User: The target is a PsbP C-terminal domain-containing protein from Flavobacteriales: MKKITIVFAVVFAQMFFGQRKMLALEINWPEEYEWEVVDKLDKDSIYVRKIIPKGENEKNPSITCQALAIKPPDIYKADFAIKKLKGLPEELTEELPPIKTTVLEKKEESDGFWELFKIENKYHYDYRQDIFQIYSELIYIRQKGNIIYRIYVLVKEKSLSEEFVKKWSKVFKESRLVNE

The starting minibinder is: MKDFNPFAVDVLISLINAFGKEEGIKKFKELDLEGSNIPADFIEKLADYLEQGYSADQALKKADND

Computed backbone of the complex, before any changes:
Amino acid sequence: MKKITIVFAVVFAQMFFGQRKMLALEINWPEEYEWEVVDKLDKDSIYVRKIIPKGENEKNPSITCQALAIKPPDIYKADFAIKKLKGLPEELTEELPPIKTTVLEKKEESDGFWELFKIENKYHYDYRQDIFQIYSELIYIRQKGNIIYRIYVLVKEKSLSEEFVKKWSKVFKESRLVNE
Amino acid sequence: MKDFNPFAVDVLISLINAFGKEEGIKKFKELDLEGSNIPADFIEKLADYLEQGYSADQALKKADND
Repeated sequence: MKKITIVFAVVFAQMFFGQRKMLALEINWPEEYEWEVVDKLDKDSIYVRKIIPKGENEKNPSITCQALAIKPPDIYKADFAIKKLKGLPEELTEELPPIKTTVLEKKEESDGFWELFKIENKYHYDYRQDIFQIYSELIYIRQKGNIIYRIYVLVKEKSLSEEFVKKWSKVFKESRLVNE
Repeated sequence: MKDFNPFAVDVLISLINAFGKEEGIKKFKELDLEGSNIPADFIEKLADYLEQGYSADQALKKADND
């Protein structure tokens, strides 16, 4: 048993630190809440984290954060992938105010680019909970080499304050791929 | 749709939106996520609505109502 335990600990450490091509993001989430990971996926070509404040109901959290990283096999249709990952804010009901999308900042870099945008006054039917909700989100999409990642925060608000945008923009811009 | 793992649905949508219908569905199937028994006809309808430009929530609602 102790020999097997030692071998397991060594293999376990290699799984976390020895995998040079494992896709992962480092994000310094704001400490306003104690975060709980409610969904995760760790693969060589896709990385997902979804977090909510600890103790809140997964079906109706006050704030949700998600990080997604994807590694396509070759150099890539970044404009195409970004259009798809941004989503299309489309209003399907004529009685609701329109969804507002605002591009806040873009930057081109030597190995890619990034874009920060917000989607406000988003009406959606949560099919999983059978409820109608209004929320806003701040989204950061970045291409770095052949990796695309998207980080967002979603809140039950009709719009995002300048203070909220400034705070969360900093969090997203300071994010990085692990093993860069 | 009410029986489907919500996490698996979210991953499926992300892959379709990032890689397109054909490659996204292929990658989703390769993941073989636990509890992911989403019917092939639902996946096809969902992907078609996503390619038409509907948001994730709208595409899910439409695929569920089809």

Where does it sit?

Advisor: Its first helix lies across target strands bearing Leu41, Ile46, Val48 and Ile70, and its N-terminus reaches the target's Tyr127 loop. All structures and binding effects here are computed, not measured.

User: The first step mutates binder leucine 33 to lysine, in a loop that grazes target Leu41. Does that raise, lower or preserve predicted binding?

Advisor: It lowers it, and no reliable pose emerges. A charge may be unwelcome beside the nonpolar Leu41. The starting sequence remains the working design.

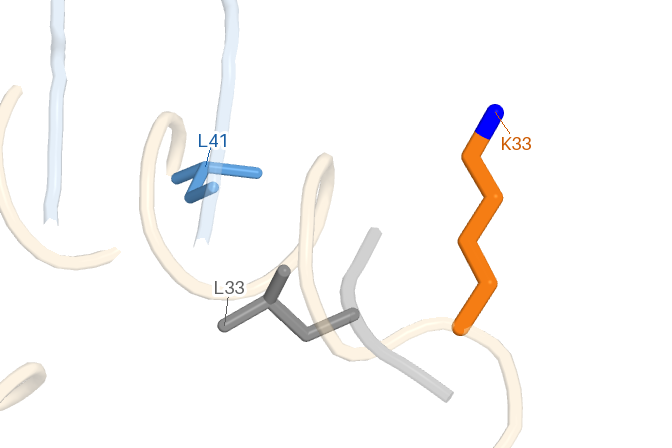
Leucine 33 to lysine near Leu41, with the old side chain gray, the new one orange and target residues blue. In every panel, a dashed line is a polar contact in that particular model; a bond that most other predictions lack is treated as absent in the text.

User: Next come valine 9 to leucine and glutamine 58 to leucine. Val9 brushes target Tyr127; Gln58 has no stable partner. What is the predicted consequence?

Advisor: Enhanced binding, and both join the working design. Leu9 makes no lasting contact, while Leu58 rests against target Glu90 and Leu92. That nonpolar packing may help, though neither mutation is tested alone.

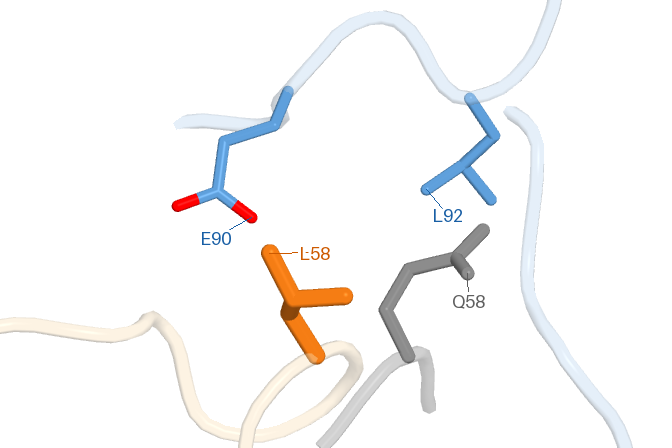
Glutamine 58 to leucine, with target Glu90 and Leu92.

User: Binder Lys61 lies against target Phe132. True or false: mutating lysine 61 to serine leaves predicted binding about equal?

Advisor: True. Serine loses the contact, which apparently matters little at this stage. Lysine stays.

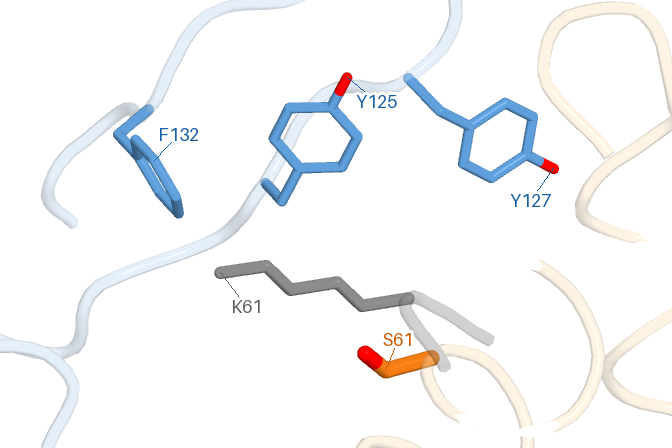
Lysine 61 to serine, with target Tyr125, Tyr127 and Phe132.

User: Would you expect phenylalanine 19 to aspartate, with glutamate 51 to arginine, to destabilise the complex? Phe19 covers target Pro72 and Pro73; Glu51 skims target Lys84.

Advisor: Yes, severely, with no dependable pose predicted, so both are dropped. Aspartate probably suits the proline rings poorly, and arginine could repel Lys84.

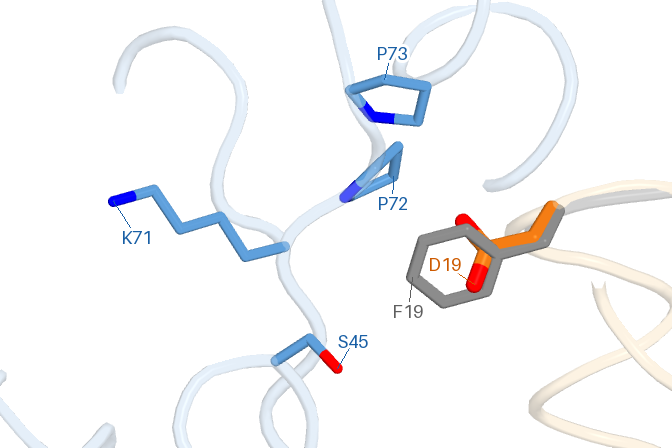
Phenylalanine 19 to aspartate, overlaid on the earlier pose, near target Pro72 and Pro73.

User: Consider leucine 33 to arginine with serine 55 to alanine. Leu33 lightly touches target Leu41, as Ser55 does target Leu88 and Glu90. Does predicted binding rise, fall or hold?

Advisor: It falls sharply, the pose is uncertain, and neither is kept. Positive charge at 33 is again suspect, though losing the serine hydroxyl may contribute.

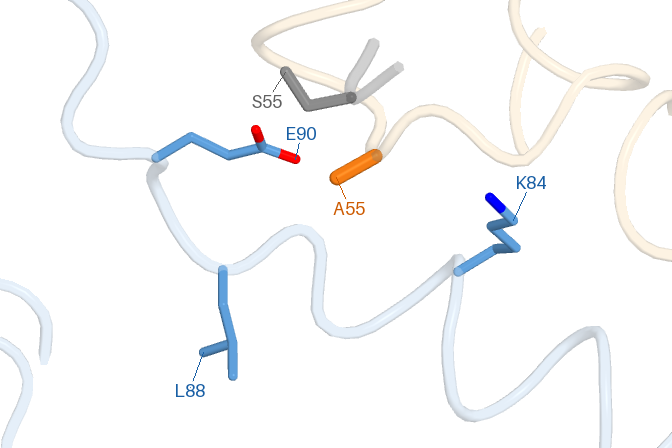
Serine 55 to alanine, with target Lys84, Leu88 and Glu90.

User: Summarise the predicted effect of phenylalanine 19 to methionine with leucine 58 to lysine. Phe19 meets the target prolines, and Leu58 meets target Glu90 and Leu92.

Advisor: Essentially unaltered binding, so the working design stands. Met19 retains target Pro73, while Lys58 only grazes target Glu91. Binder Asp10 gains a hydrogen bond to target Gln66, and binder Asp57 packs against target His124, perhaps offsetting the losses.

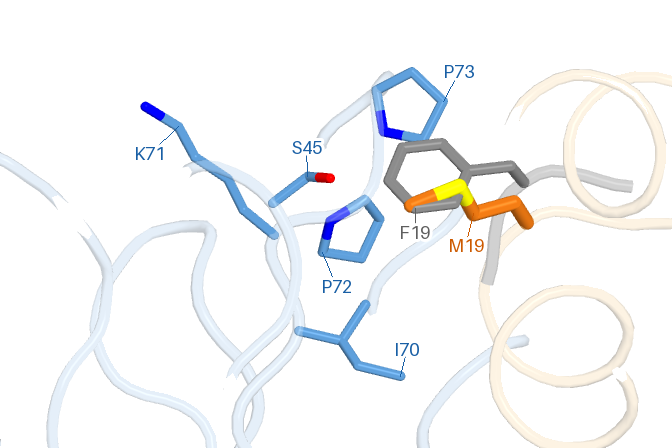
Phenylalanine 19 to methionine, with target Ile70, Pro72 and Pro73.

User: Met1 rests on target Tyr127, and Phe7 on target Asp39 and Val48. My claim is that methionine 1 to histidine plus phenylalanine 7 to tyrosine binds about as well. True?

Advisor: False; predicted binding is much weaker, without a trustworthy pose, and both are discarded. Burying tyrosine's hydroxyl against the strands may be costly, but histidine could share the blame.

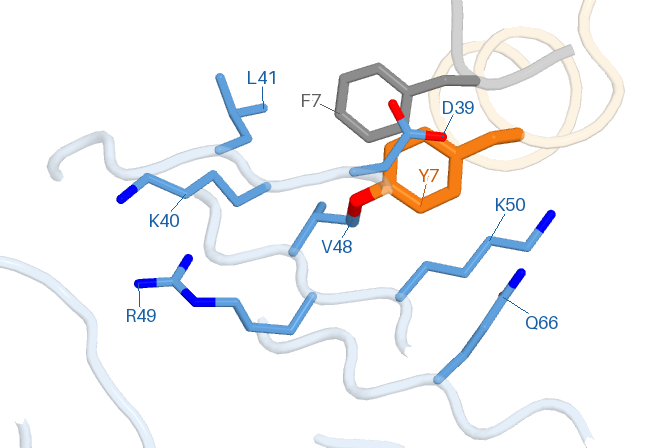
Phenylalanine 7 to tyrosine, with target Asp39, Lys40 and Val48.

User: Leu50, in the third helix, hydrogen-bonds through its backbone to target Lys84. Should leucine 50 to tryptophan destabilise the complex?

Advisor: Yes, the complex is predicted to weaken, so leucine stays. Trp50 packs against Lys84 without that bond, and its bulk may disturb the fit.

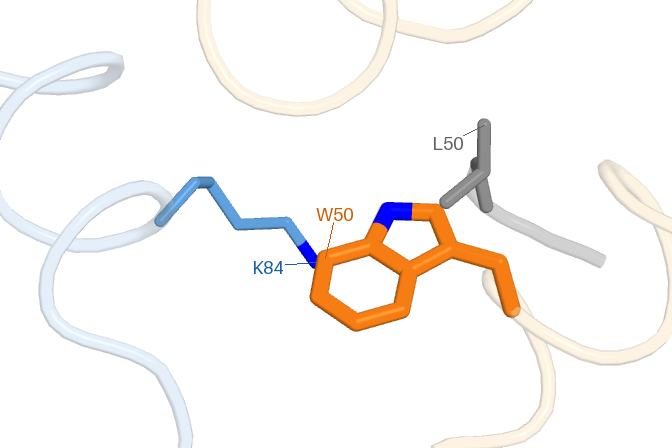
Leucine 50 to tryptophan, beside target Lys84.

User: Take alanine 18 to tyrosine with lysine 61 to methionine. Ala18 sits on target Ile70, and Lys61 on target Phe132. Which way does predicted binding go?

Advisor: Far down, with no convincing pose, and neither is retained. Since 61 tolerates serine, crowding by Tyr18 seems the likelier cause.

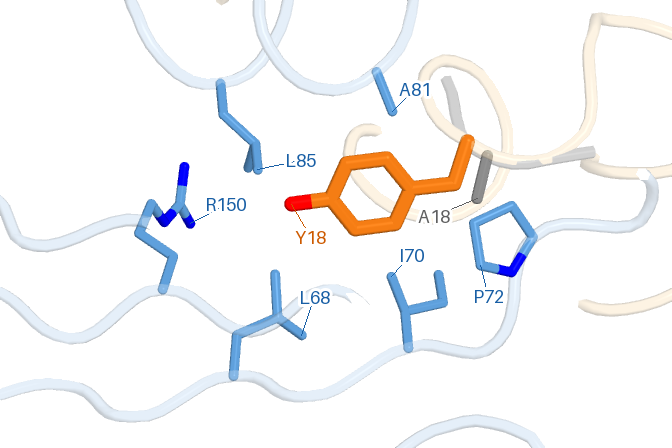
Alanine 18 to tyrosine, with target Leu68, Ile70 and Pro72.

User: What is the predicted result of lysine 2 to aspartate? Lys2 leans on target Arg128.

Advisor: Little change, so it is not adopted. Asp2 hardly reaches Arg128, suggesting that opposite charges gain little without a close pairing.

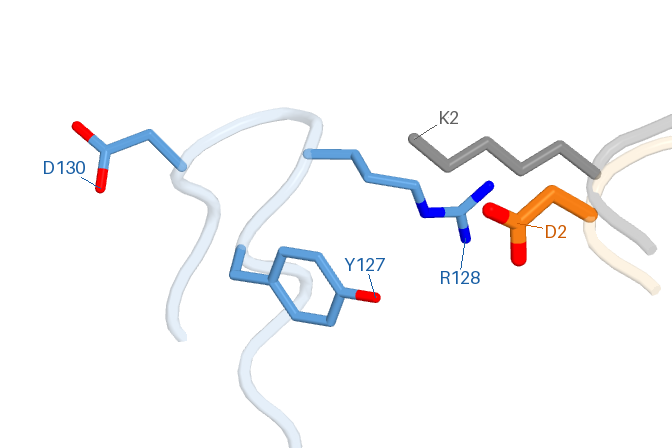
Lysine 2 to aspartate, with target Tyr127, Arg128 and Asp130.

User: Leucine 50 to isoleucine and lysine 61 to leucine alter the backbone bond partner of target Lys84 and the residue on target Phe132. Is it true that binding stays about equal?

Advisor: True, as modelled, and neither carries forward. Ile50 only brushes Lys84, and Leu61 has no consistent contact. The backbone bond thus looks dispensable, pointing to size as tryptophan's problem.

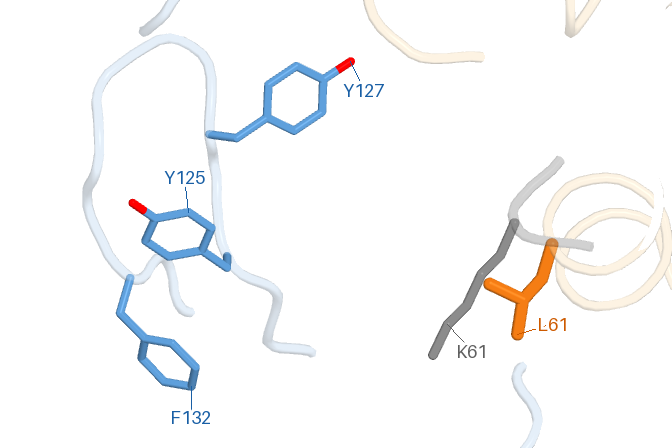
Lysine 61 to leucine, with target Tyr125, Tyr127 and Phe132.

User: Would alanine 18 to valine with phenylalanine 19 to leucine destabilise the complex? The originals contact target Ile70 and the two prolines, respectively.

Advisor: No, predicted stability is similar, and the working design is unchanged. Val18 keeps Ile70 and adds a backbone hydrogen bond to target Tyr76, while Leu19 touches the area loosely. Binder Lys27 also hydrogen-bonds to target Ser45. Modest nonpolar swaps seem tolerated.

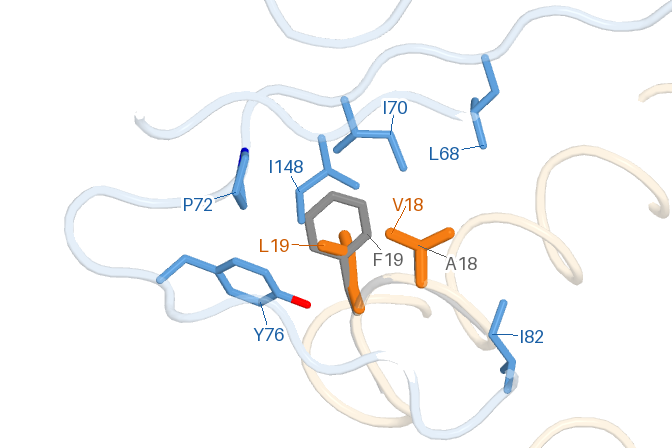
Alanine 18 to valine and phenylalanine 19 to leucine, the old binder overlaid on the new pose, near target Ile70, Pro72 and Tyr76.

User: Consider asparagine 5 to lysine. Asn5, in the N-terminal loop, has no regular target contact. Is predicted binding raised, lowered or preserved?

Advisor: Raised greatly, and Lys5 enters the working design. It only skims target Asp39, Tyr127 and Arg128. However, binder Phe4 replaces Met1 against Tyr127 and makes backbone hydrogen bonds to Tyr127 and Arg128. The gain probably reflects a reseated loop, perhaps helped by attraction to Asp39.

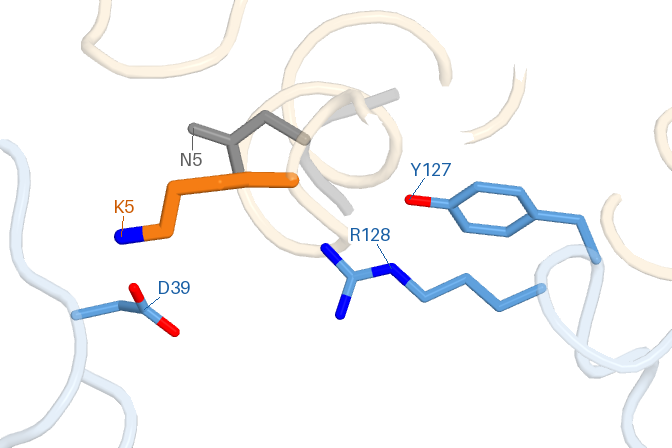
Asparagine 5 to lysine, with target Asp39, Tyr127 and Arg128.

User: Phe19 now contacts target Ser45 and Ile70 through Pro73. Lys61 lies on target Tyr125 and Phe132 and forms a salt bridge with target Asp130. What do the predictions give for phenylalanine 19 to glutamine with lysine 61 to arginine?

Advisor: Greatly reduced binding, so both are dropped. Gln19 trades broad packing for a hydrogen bond to the target's Lys71 backbone, and Arg61 keeps only Tyr125. Binder Leu31 and Asp64 also lose packing, while binder Ser14 and Ala18 gain some. Polarity at 19 may again hurt, as may the lost salt bridge.

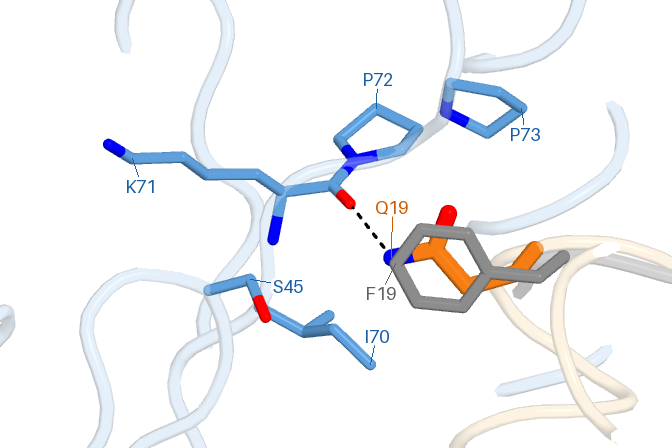
Phenylalanine 19 to glutamine, with target Ser45, Ile70, Lys71, Pro72 and Pro73.

User: Leu15 presses on target Ile46, and Glu51 grazes target Lys84. True or false: leucine 15 to lysine with glutamate 51 to glutamine binds about equally?

Advisor: False; it is predicted to bind far worse, with no credible pose. Neither stays. A charge against Ile46 is the likely cost, though neutralising Glu51 could contribute.

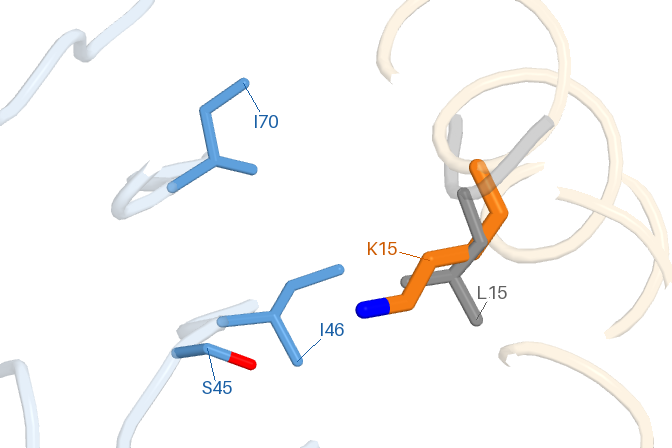
Leucine 15 to lysine, with target Ser45, Ile46 and Ile70.

User: Would you expect alanine 18 to tryptophan with lysine 61 to arginine to destabilise the complex? Ala18 contacts target Ile70; Lys61 contacts target Tyr125, Phe132 and Asp130.

Advisor: Yes, the predicted loss is large, and both are set aside. Trp18 reaches target Ile70, Ala81 and Ile148. Arg61 keeps the aromatic contacts but pairs with target Glu95. Binder Phe4 and Ser55 lose hydrogen bonds to target Arg128 and Glu90, respectively. Tryptophan may shift the binder, although Arg61 appears in both of these recent losses involving position 61.

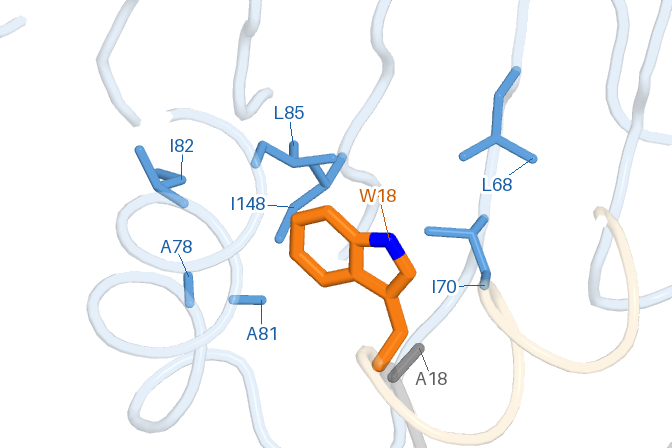
Alanine 18 to tryptophan, with target Ile70, Ala81 and Ile148.

User: Consider asparagine 17 to tyrosine with asparagine 65 to histidine. Asn17 lies against target Lys84; Asn65 brushes target Tyr125 and Asp130. What happens to predicted binding?

Advisor: It rises, and both are kept. Tyr17 spans target Lys84 and Leu85, His65 hydrogen-bonds to target Asp130, and binder Lys5 forms a salt bridge with target Asp39. Binder Phe19 loses some packing and Leu50 its backbone bond. Either mutation could explain the gain.

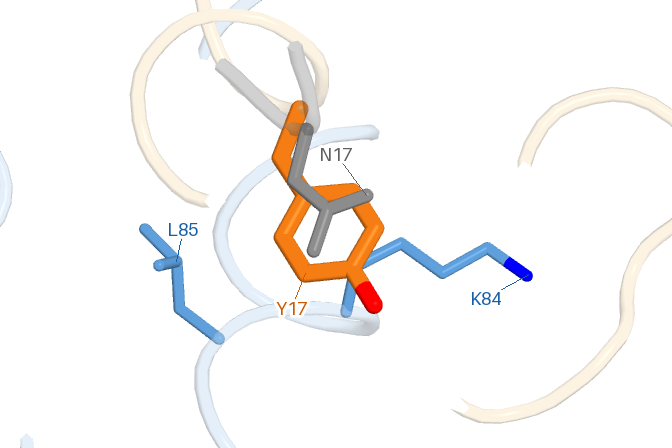
Asparagine 17 to tyrosine, with target Lys84 and Leu85.

User: Which design is best overall?

Advisor: That one, carrying Lys5, Leu9, Tyr17, Leu58 and His65. It has a confident modelled interface and is predicted to bind far better than the start: MKDFKPFALDVLISLIYAFGKEEGIKKFKELDLEGSNIPADFIEKLADYLEQGYSADLALKKADHD

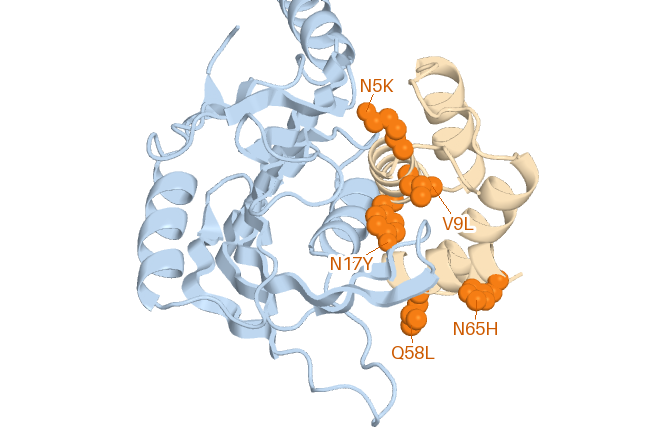
The final complex, target pale blue and binder pale orange, with side chains that differ from the start as orange spheres.

User: What does this target want from a binder?

Advisor: The predictions favor a nonpolar core: binder Phe7 on target Val48, Val11 and Leu31 on target Leu41, Leu15 on target Ile46, a small residue at 18 on target Ile70, and a hydrophobic one at 19 over the prolines.

Around that core, the clearest gain comes from binder Lys5 near target Asp39, with binder Phe4 on target Tyr127. Binder Tyr17 against the target's Lys84 helix, Leu58 against target Leu92 and His65 bonding to target Asp130 are also favored, though only as parts of paired mutations.

The predictions disfavor positive charge at binder position 33 and tryptophan at 50. On evidence from pairs alone, they also disfavor tyrosine at 7, lysine at 15, large rings at 18, aspartate or glutamine at 19, and arginine at 61.